A tyrosine on a helix of UPF0250 protein PN36_04485, a bacterial protein, offers a binder both an aromatic face and a hydroxyl. Beside that helix runs a sheet that mixes methionines with basic residues, and together they form the site a nanobody addresses here.

Target sequence: MNDEDIDLFDFPCEFSLKVMGKSADDFEVLIVKIVRRHCQDLGAVTTRSSKGGKYMSVTVAITAQSRIQLDALYTELSGHERVVMVL

Starting nanobody: EVQLVESGGGLVQAGGSLRLSCAASGSISSYEGVGWYRQAPGKQRVVVASIPSNGYKYYSNSVKGRFTISRDNAKNTVYLQMNSLKPEDTAVYYCWLYGSDFERYWGQGTQVTVSS

Modelled complex:
């Protein structure tokens, strides 16, 4: 067992996930669709745009059930071509 | 404005360890996330590890269990401890910082070369 892999969180726990990408009409729907593949209960979903409108971020409240679930979610988002950054 | 300077790279034998450092000048109290990505010759940049503002530590599957990301707020420094290094870890490693209002910063990178 690797001590770095010991969960620092008591699951289930609340997380606020922020995903940045280029502005597009379908970006929020895309991110929510991806998050729903991993989490069934979503809380608030909010969207913000950068000052020139070139980028947007989608913030999704989730209840994380395990470290494995979070790892899979962050892996899919971090590898997605439409995603610039996961925060 | 934030400047990021990476250090700690070099040539190391397979199985060895390196500790990368990323010193941030300026204020990082407004950051929303920090991390490391790497780019091997001819490949796209890939995220290696990150610490989003919610405190979750992400690791790519290729480094999970071998690499550890950490942050020292007093020194405005982010670290990547790399253990059990393999030749496929050879790449230029870049730290990045994401600030509020969609600000993005990254350094010039530090070369890590792992020989067999």
């Amino acid at each position: 067992m690797n001590d770095e892999d010991i969960d620092l969180f008591d699951f289930p726990c609340e997380f606020s996930l922020k995903v940045m990408g280029k502005s597009a009409d379908d970006f929020e729907v895309l991110i929510v669709k991806i998050v729903r593949r991993h989490c069934q209960d979503l809380g608030a979903v909010t969207t913000r745009s950068s000052k020139g409108g070139k980028y947007m971020s989608v913030t999704v409240a989730i209840t994380a059930q395990s470290r494995i679930q979070l790892d899979a979610l962050y892996t899919e988002l971090s590898g997605h071509e439409r995603v610039v950054m996961v925060l | 404005e934030v400047q990021l300077v990476e250090s700690g790279g070099g040539l190391v034998q397979a199985g060895g360890s390196l500790r990368l450092s990323c010193a941030a000048s300026g204020s990082i109290s407004s950051y929303e996330g920090v991390g490391w990505y790497r780019q091997a010759p001819g490949k796209q940049r890939v995220v290696v590890a990150s610490i989003p503002s919610n405190g979750y530590k992400y690791y790519s599957n290729s480094v999970k269990g071998r690499f550890t990301i950490s942050r020292d707020n007093a020194k405005n420094t982010v670290y990547l401890q790399m253990n059990s290094l393999k030749p496929e870890d050879t790449a230029v490693y870049y730290c990045w910082l994401y600030g509020s209002d969609f600000e993005r910063y990254w350094g010039q990178g530090t070369q890590v070369t792992v020989s067999s």

None of these nanobodies has been made or assayed; every structure and every effect on binding is a prediction. Residues are numbered sequentially along each chain, without an antibody numbering scheme.

At the start, the nanobody's CDR2 lies against the target helix carrying that tyrosine, Tyr74, while CDR3 covers the sheet around the target's Met20 and Met85. Each mutant is made from the running best, initially the starting nanobody, and compared with it.

## Serine at 58

Does serine in place of Tyr58 weaken binding? Yes, it is predicted to. This CDR2 tyrosine rests on the target's Tyr74, Thr75 and Ser78, whereas serine makes no lasting contact. The binder's Pro52 also parts from Tyr74. Serine is probably too short to cover this stretch of helix.

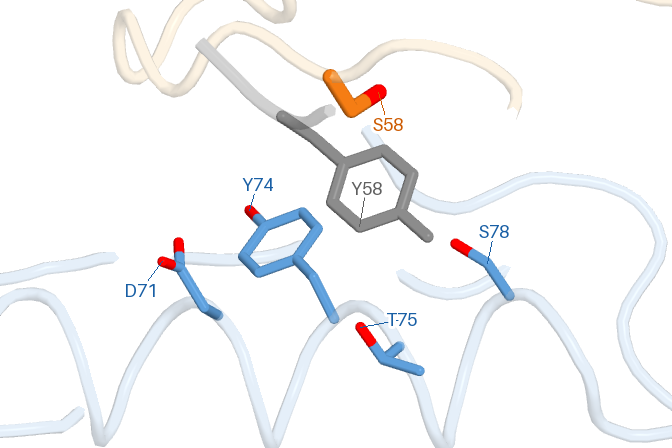
Serine in place of Tyr58 near the target's Tyr74, Thr75 and Ser78, with the old side chain gray, the new one orange and target residues blue. Here and below, any dashes link polar atoms that lie close in one sampled model; the text follows the consensus of the predictions, so the two can differ.

## Asparagine at 56, leucine at 57

Consider asparagine in place of Tyr56 together with leucine in place of Lys57, both in CDR2. Do they raise, lower or preserve binding? They lower predicted binding sharply. Tyr56 sits among the target's Phe15, Arg67, Leu70 and Tyr74 and hydrogen-bonds to Asp71, while the binder's Lys57 bonds to Arg67 through the backbone. The mutant cannot be placed reliably, and the pairing leaves each mutation's share unknown.

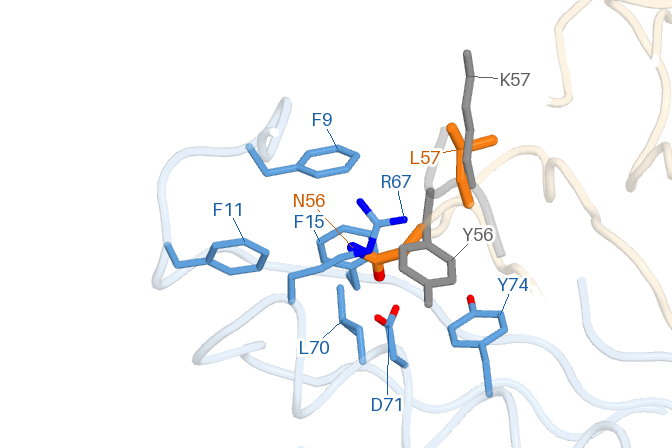
Asparagine and leucine in place of Tyr56 and Lys57, laid onto the earlier pose near the target's Phe15, Arg67 and Asp71.

## Lysine at 56

Can the mutant with lysine in place of Tyr56 out-bind the running best? No, it falls short in the prediction. Its position on the target is uncertain, so new contacts cannot be read. A flexible, charged chain is plausibly a poor substitute for a ring nestled against the target's Phe15 and Leu70.

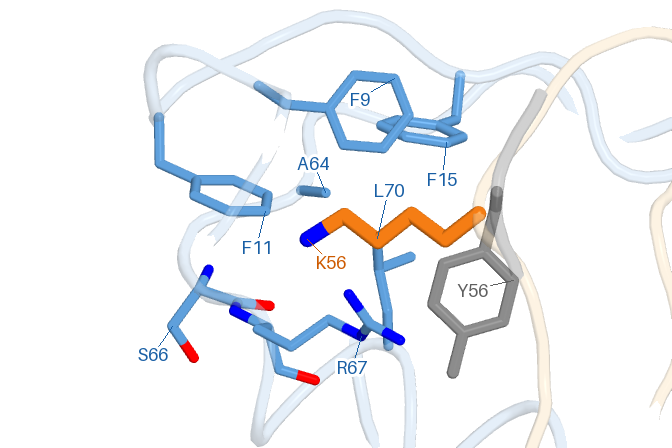
Lysine in place of Tyr56, laid onto the earlier pose near the target's Phe15, Arg67 and Leu70.

## Leucine at 56

Does leucine in place of Tyr56 make this binder stickier? No, it is modelled as far less sticky. Again no trustworthy pose emerges. Leucine is hydrophobic but has neither tyrosine's flat ring nor a hydroxyl for the target's Asp71, which suggests that greasiness alone is insufficient here.

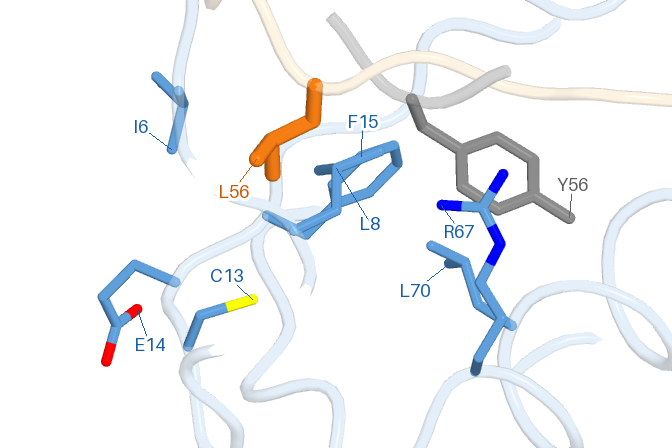
Leucine in place of Tyr56, with the target's Phe15, Arg67 and Leu70.

## Alanine at 98

Does alanine in place of Tyr98 weaken binding? No, it strengthens predicted binding. This CDR3 tyrosine touches the target's Met20, Met85 and Leu87, and alanine keeps only Leu87. However, the binder's Ser100 gains a backbone hydrogen bond to the target's Arg48, and its Arg104 reaches Met85, although Pro52 loses Tyr74. Removing the ring may let the loop settle against the sheet. This mutant becomes the running best.

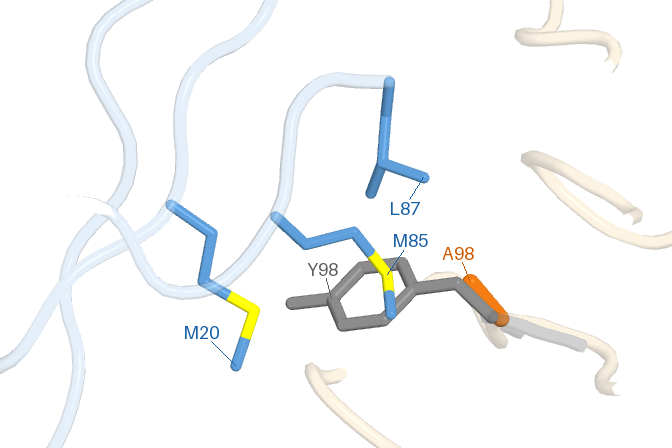
Alanine in place of Tyr98, with the target's Met20, Met85 and Leu87.

## Aspartate at 53, threonine at 101

Consider aspartate in place of Ser53 in CDR2 and threonine in place of Asp101 in CDR3. Does binding rise, fall or hold? It is predicted to fall. Ser53 only grazes the target's Leu87, and aspartate finds no stable partner. Asp101 forms a salt bridge with the target's Arg48, which neutral threonine merely brushes. Losing that charge pair is a plausible cost, though either mutation could be responsible.

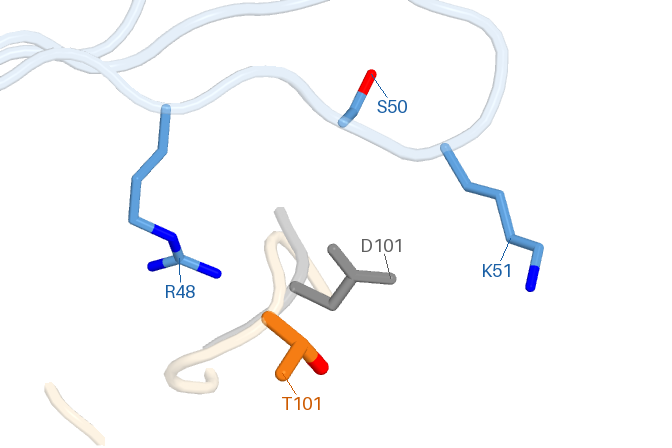
Threonine in place of Asp101, with the target's Arg48, Ser50 and Lys51.

## Phenylalanine at 104

Can phenylalanine in place of Arg104 let the nanobody out-bind the running best? No, the two are computed to tie. Both side chains lie against the target's Met20 and Met85 from CDR3, but the ring gives up arginine's hydrogen bond to the target's Tyr55. Other contacts come and go, and covering the methionines may matter more than charge. Arg104 stays.

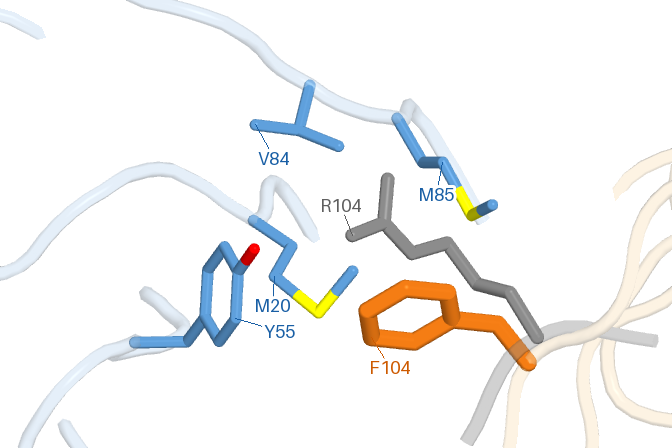
Phenylalanine in place of Arg104, with the target's Met20, Tyr55 and Met85.

## Phenylalanine at 101, tryptophan at 102

Do phenylalanine in place of Asp101 and tryptophan in place of Phe102 make the binder stickier? No, far less sticky by prediction. At 101, a ring contact replaces the salt bridge to the target's Arg48. Phe102 spreads across the target's Met20, Arg48 to Ser50, and Tyr55 to Ser57; tryptophan keeps Met20, Ser50 and Tyr55 and adds Val84, but loses the rest. The added bulk may unseat CDR3, though the two effects cannot be separated.

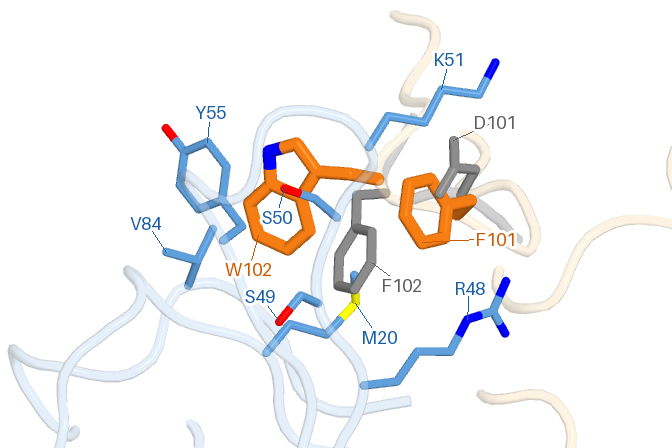
Phenylalanine and tryptophan in place of Asp101 and Phe102, with the target's Met20, Arg48, Tyr55 and Val84.

## Valine at 98

Does valine in place of Ala98 weaken binding? Yes, according to the prediction. Valine touches the target's Met85 as well as Leu87, but the binder's Trp96 loses Leu87, and Glu32 takes over Asp101's salt bridge to the target's Arg48. With both tyrosine and valine trailing alanine, bulk here seems to disturb the neighbors.

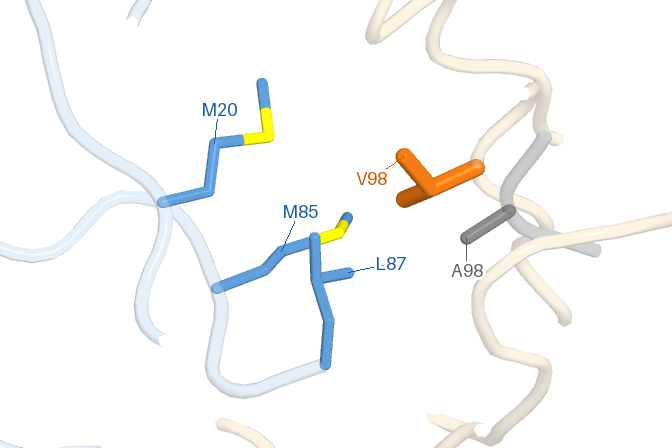
Valine in place of Ala98, with the target's Met20, Met85 and Leu87.

## Leucine at 102

Consider leucine in place of Phe102. Does it raise, lower or preserve binding? It lowers modelled binding. Leucine retains much of the ring's footprint but loses the target's Ser49 and Tyr55, and gains elsewhere do not compensate. Phenylalanine's shape probably matches this patch of sheet more closely.

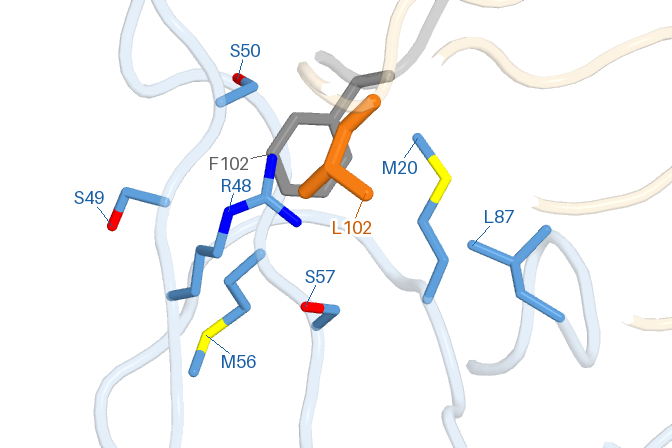
Leucine in place of Phe102, with the target's Met20, Arg48, Ser50 and Ser57.

## Valine at 57, tyrosine at 102

Can a mutant with valine in place of Lys57 and tyrosine in place of Phe102 out-bind the running best? No, it is predicted to fall far short. Valine keeps the backbone bond to the target's Arg67 but loses the salt bridge that lysine now makes to Asp5. Tyrosine hydrogen-bonds to the target's Ser57 while losing Tyr55 and Met56. Either change could contribute to the drop.

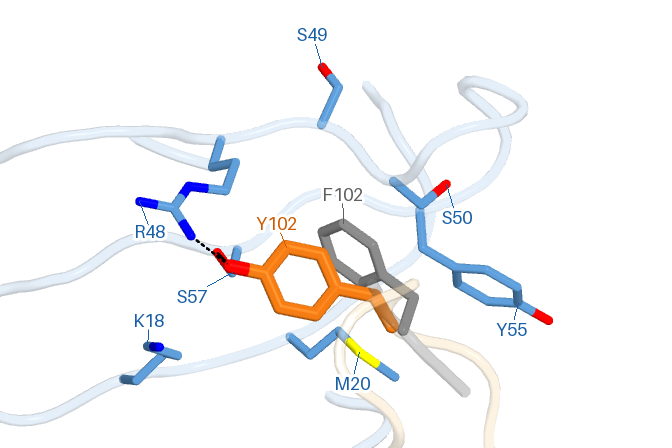
Tyrosine in place of Phe102, with the target's Met20, Tyr55 and Ser57.

## Lysine at 58

Does lysine in place of Tyr58 make the binder stickier? No, it is expected to be much less sticky. Lysine only skims the target's Tyr74 and Ser78, where the ring rests firmly, and the binder's Lys57 loses its salt bridge to the target's Asp5. Length apparently cannot substitute for a broad, flat face.

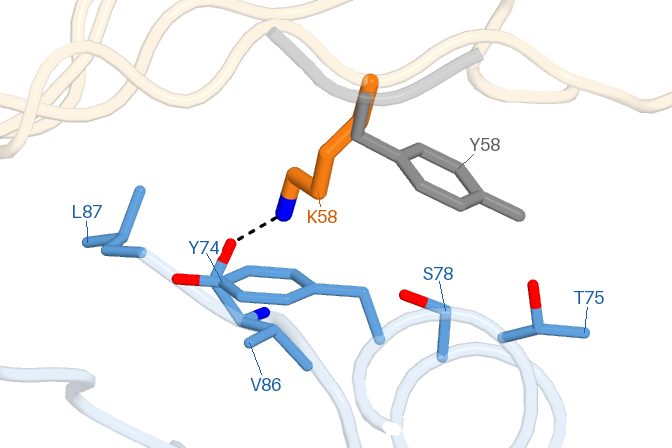
Lysine in place of Tyr58, with the target's Tyr74, Thr75 and Ser78.

## Asparagine at 56

Does asparagine in place of Tyr56, this time alone, weaken binding? Yes, predicted binding drops steeply. The nanobody shifts, and asparagine touches only the target's Phe15, abandoning Arg67, Leu70, Asp71 and Tyr74. The binder's Pro52 also loses the target's Leu87. The tyrosine seems to fix the position of the whole loop.

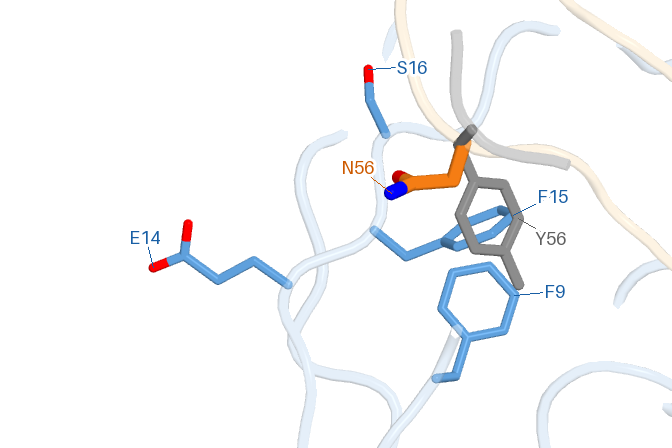
Asparagine in place of Tyr56 near the target's Phe9 and Phe15, with the old binder laid onto the new pose.

## Arginine at 56

Consider arginine in place of Tyr56. Is binding raised, lowered or preserved? It is lowered in the prediction. The pose moves again, with arginine lying against the target's Phe9 and Phe15 and hydrogen-bonding to the backbone of Leu8. These new contacts apparently do not repay the loss of tyrosine's hold on the helix.

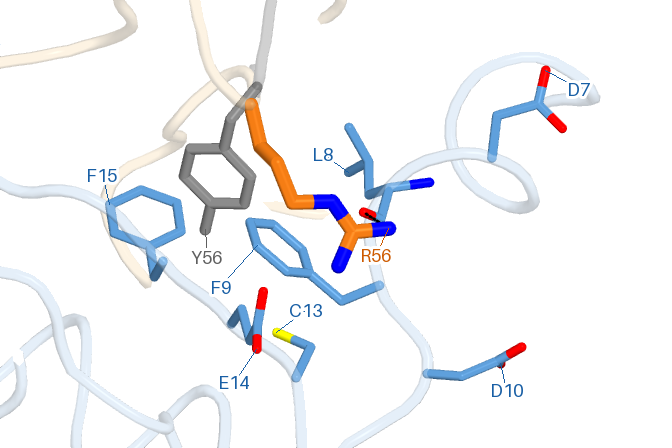
Arginine in place of Tyr56 near the target's Leu8, Phe9 and Phe15, with the old binder laid onto the new pose.

## Glutamine at 54, phenylalanine at 58

Can a mutant with glutamine in place of Asn54 and phenylalanine in place of Tyr58 out-bind the running best? Yes, it is predicted to. Glutamine keeps CDR2's contact with the target's Phe15 but drops the hydrogen bond to Tyr74. Phenylalanine covers the target's Tyr74 and Ser78 and adds Thr75, so the hydroxyl looks dispensable. The binder's Tyr56 also gains Phe15 and a bond to Asp71's backbone. Neither mutation can be credited alone, and both are carried forward.

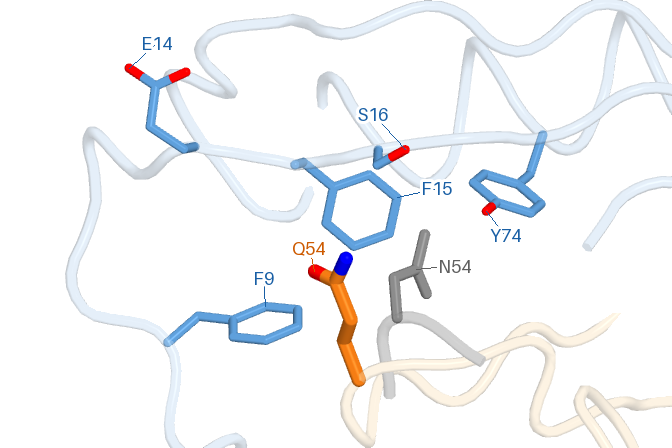
Glutamine in place of Asn54, with the target's Phe15, Ser16 and Tyr74.

## Valine at 52

Does valine in place of Pro52 make the binder stickier? Yes, stickier as modelled. Both residues touch the target's Tyr74 and Leu87, but the binder's Ser53 and Gln54 now hydrogen-bond to the backbone of the target's Ser16 and Glu14, respectively. Releasing proline's constraint may let CDR2 line up with that strand. This mutant is the new running best.

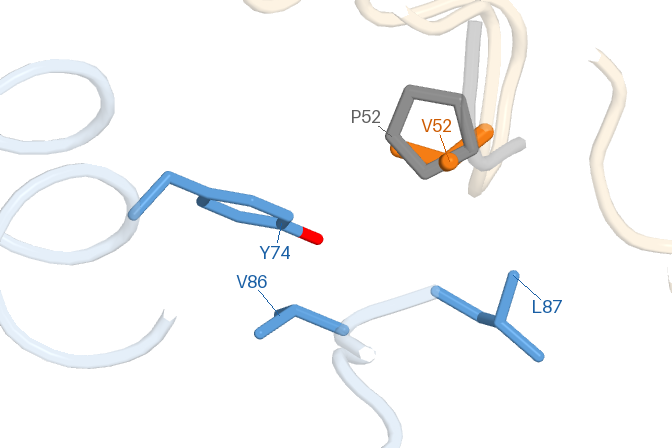
Valine in place of Pro52, with the target's Tyr74, Val86 and Leu87.

## Threonine at 100

Does threonine in place of Ser100 weaken binding? No, predicted binding looks unaffected. Either residue hydrogen-bonds to the target's Lys18 and Arg48 through the CDR3 backbone, which probably explains why an extra methyl matters little. Ser100 stays.

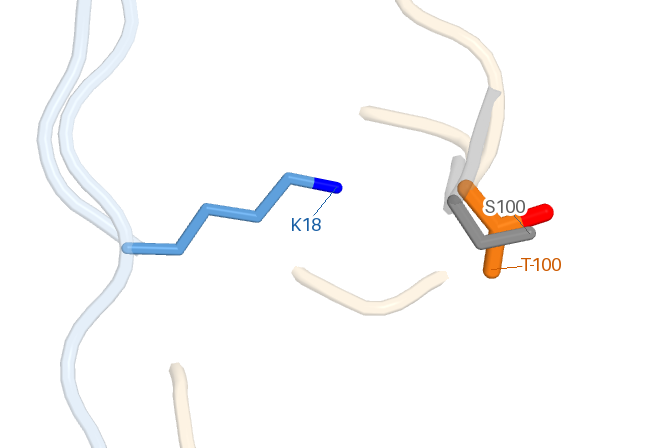
Threonine in place of Ser100, with the target's Lys18.

## Isoleucine at 56

Consider isoleucine in place of Tyr56. Does it raise, lower or preserve binding? It lowers computed binding. Isoleucine keeps the target's Phe9, Phe15 and Leu70 but loses Arg67, Tyr74 and the hydrogen bonds to Asp71. It seems to supply only part of tyrosine's hydrophobic contact and none of its polar reach.

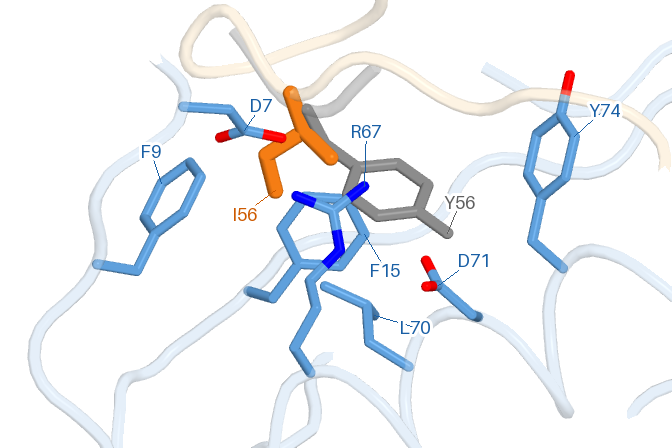
Isoleucine in place of Tyr56, with the target's Phe9, Phe15, Leu70 and Asp71.

The overall best carries Val52, Gln54, Phe58 and Ala98. It is predicted to bind far better than the starting nanobody, and its interface is modelled with confidence.

Final nanobody: EVQLVESGGGLVQAGGSLRLSCAASGSISSYEGVGWYRQAPGKQRVVVASIVSQGYKFYSNSVKGRFTISRDNAKNTVYLQMNSLKPEDTAVYYCWLAGSDFERYWGQGTQVTVSS

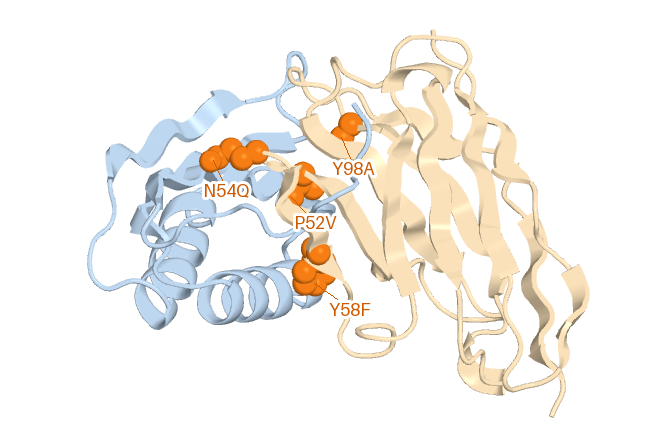
The final complex, with the target pale blue, the binder pale orange and side chains that differ from the start as orange spheres.

On the target's helix, the predictions favor aromatic rings from CDR2. Tyrosine at binder position 56 fits among the target's Phe15, Leu70 and Tyr74 while bonding to Asp71, and every replacement tried fares worse. Position 58 suits a ring over the target's Tyr74, Thr75 and Ser78. Valine is preferred to proline at 52, and glutamine at 54 is favored at least in company with Phe58.

On the sheet, the predictions favor phenylalanine at binder position 102, spanning the target's Met20 and nearby strands, and a small alanine at 98. Positions 100 and 104 tolerate the substitutions tried. The salt bridges from the binder's Asp101 and Lys57 look worth keeping, though those residues were changed only in paired mutations. The changes to avoid are nonaromatic side chains at 56, 58 or 102, and added bulk at 98.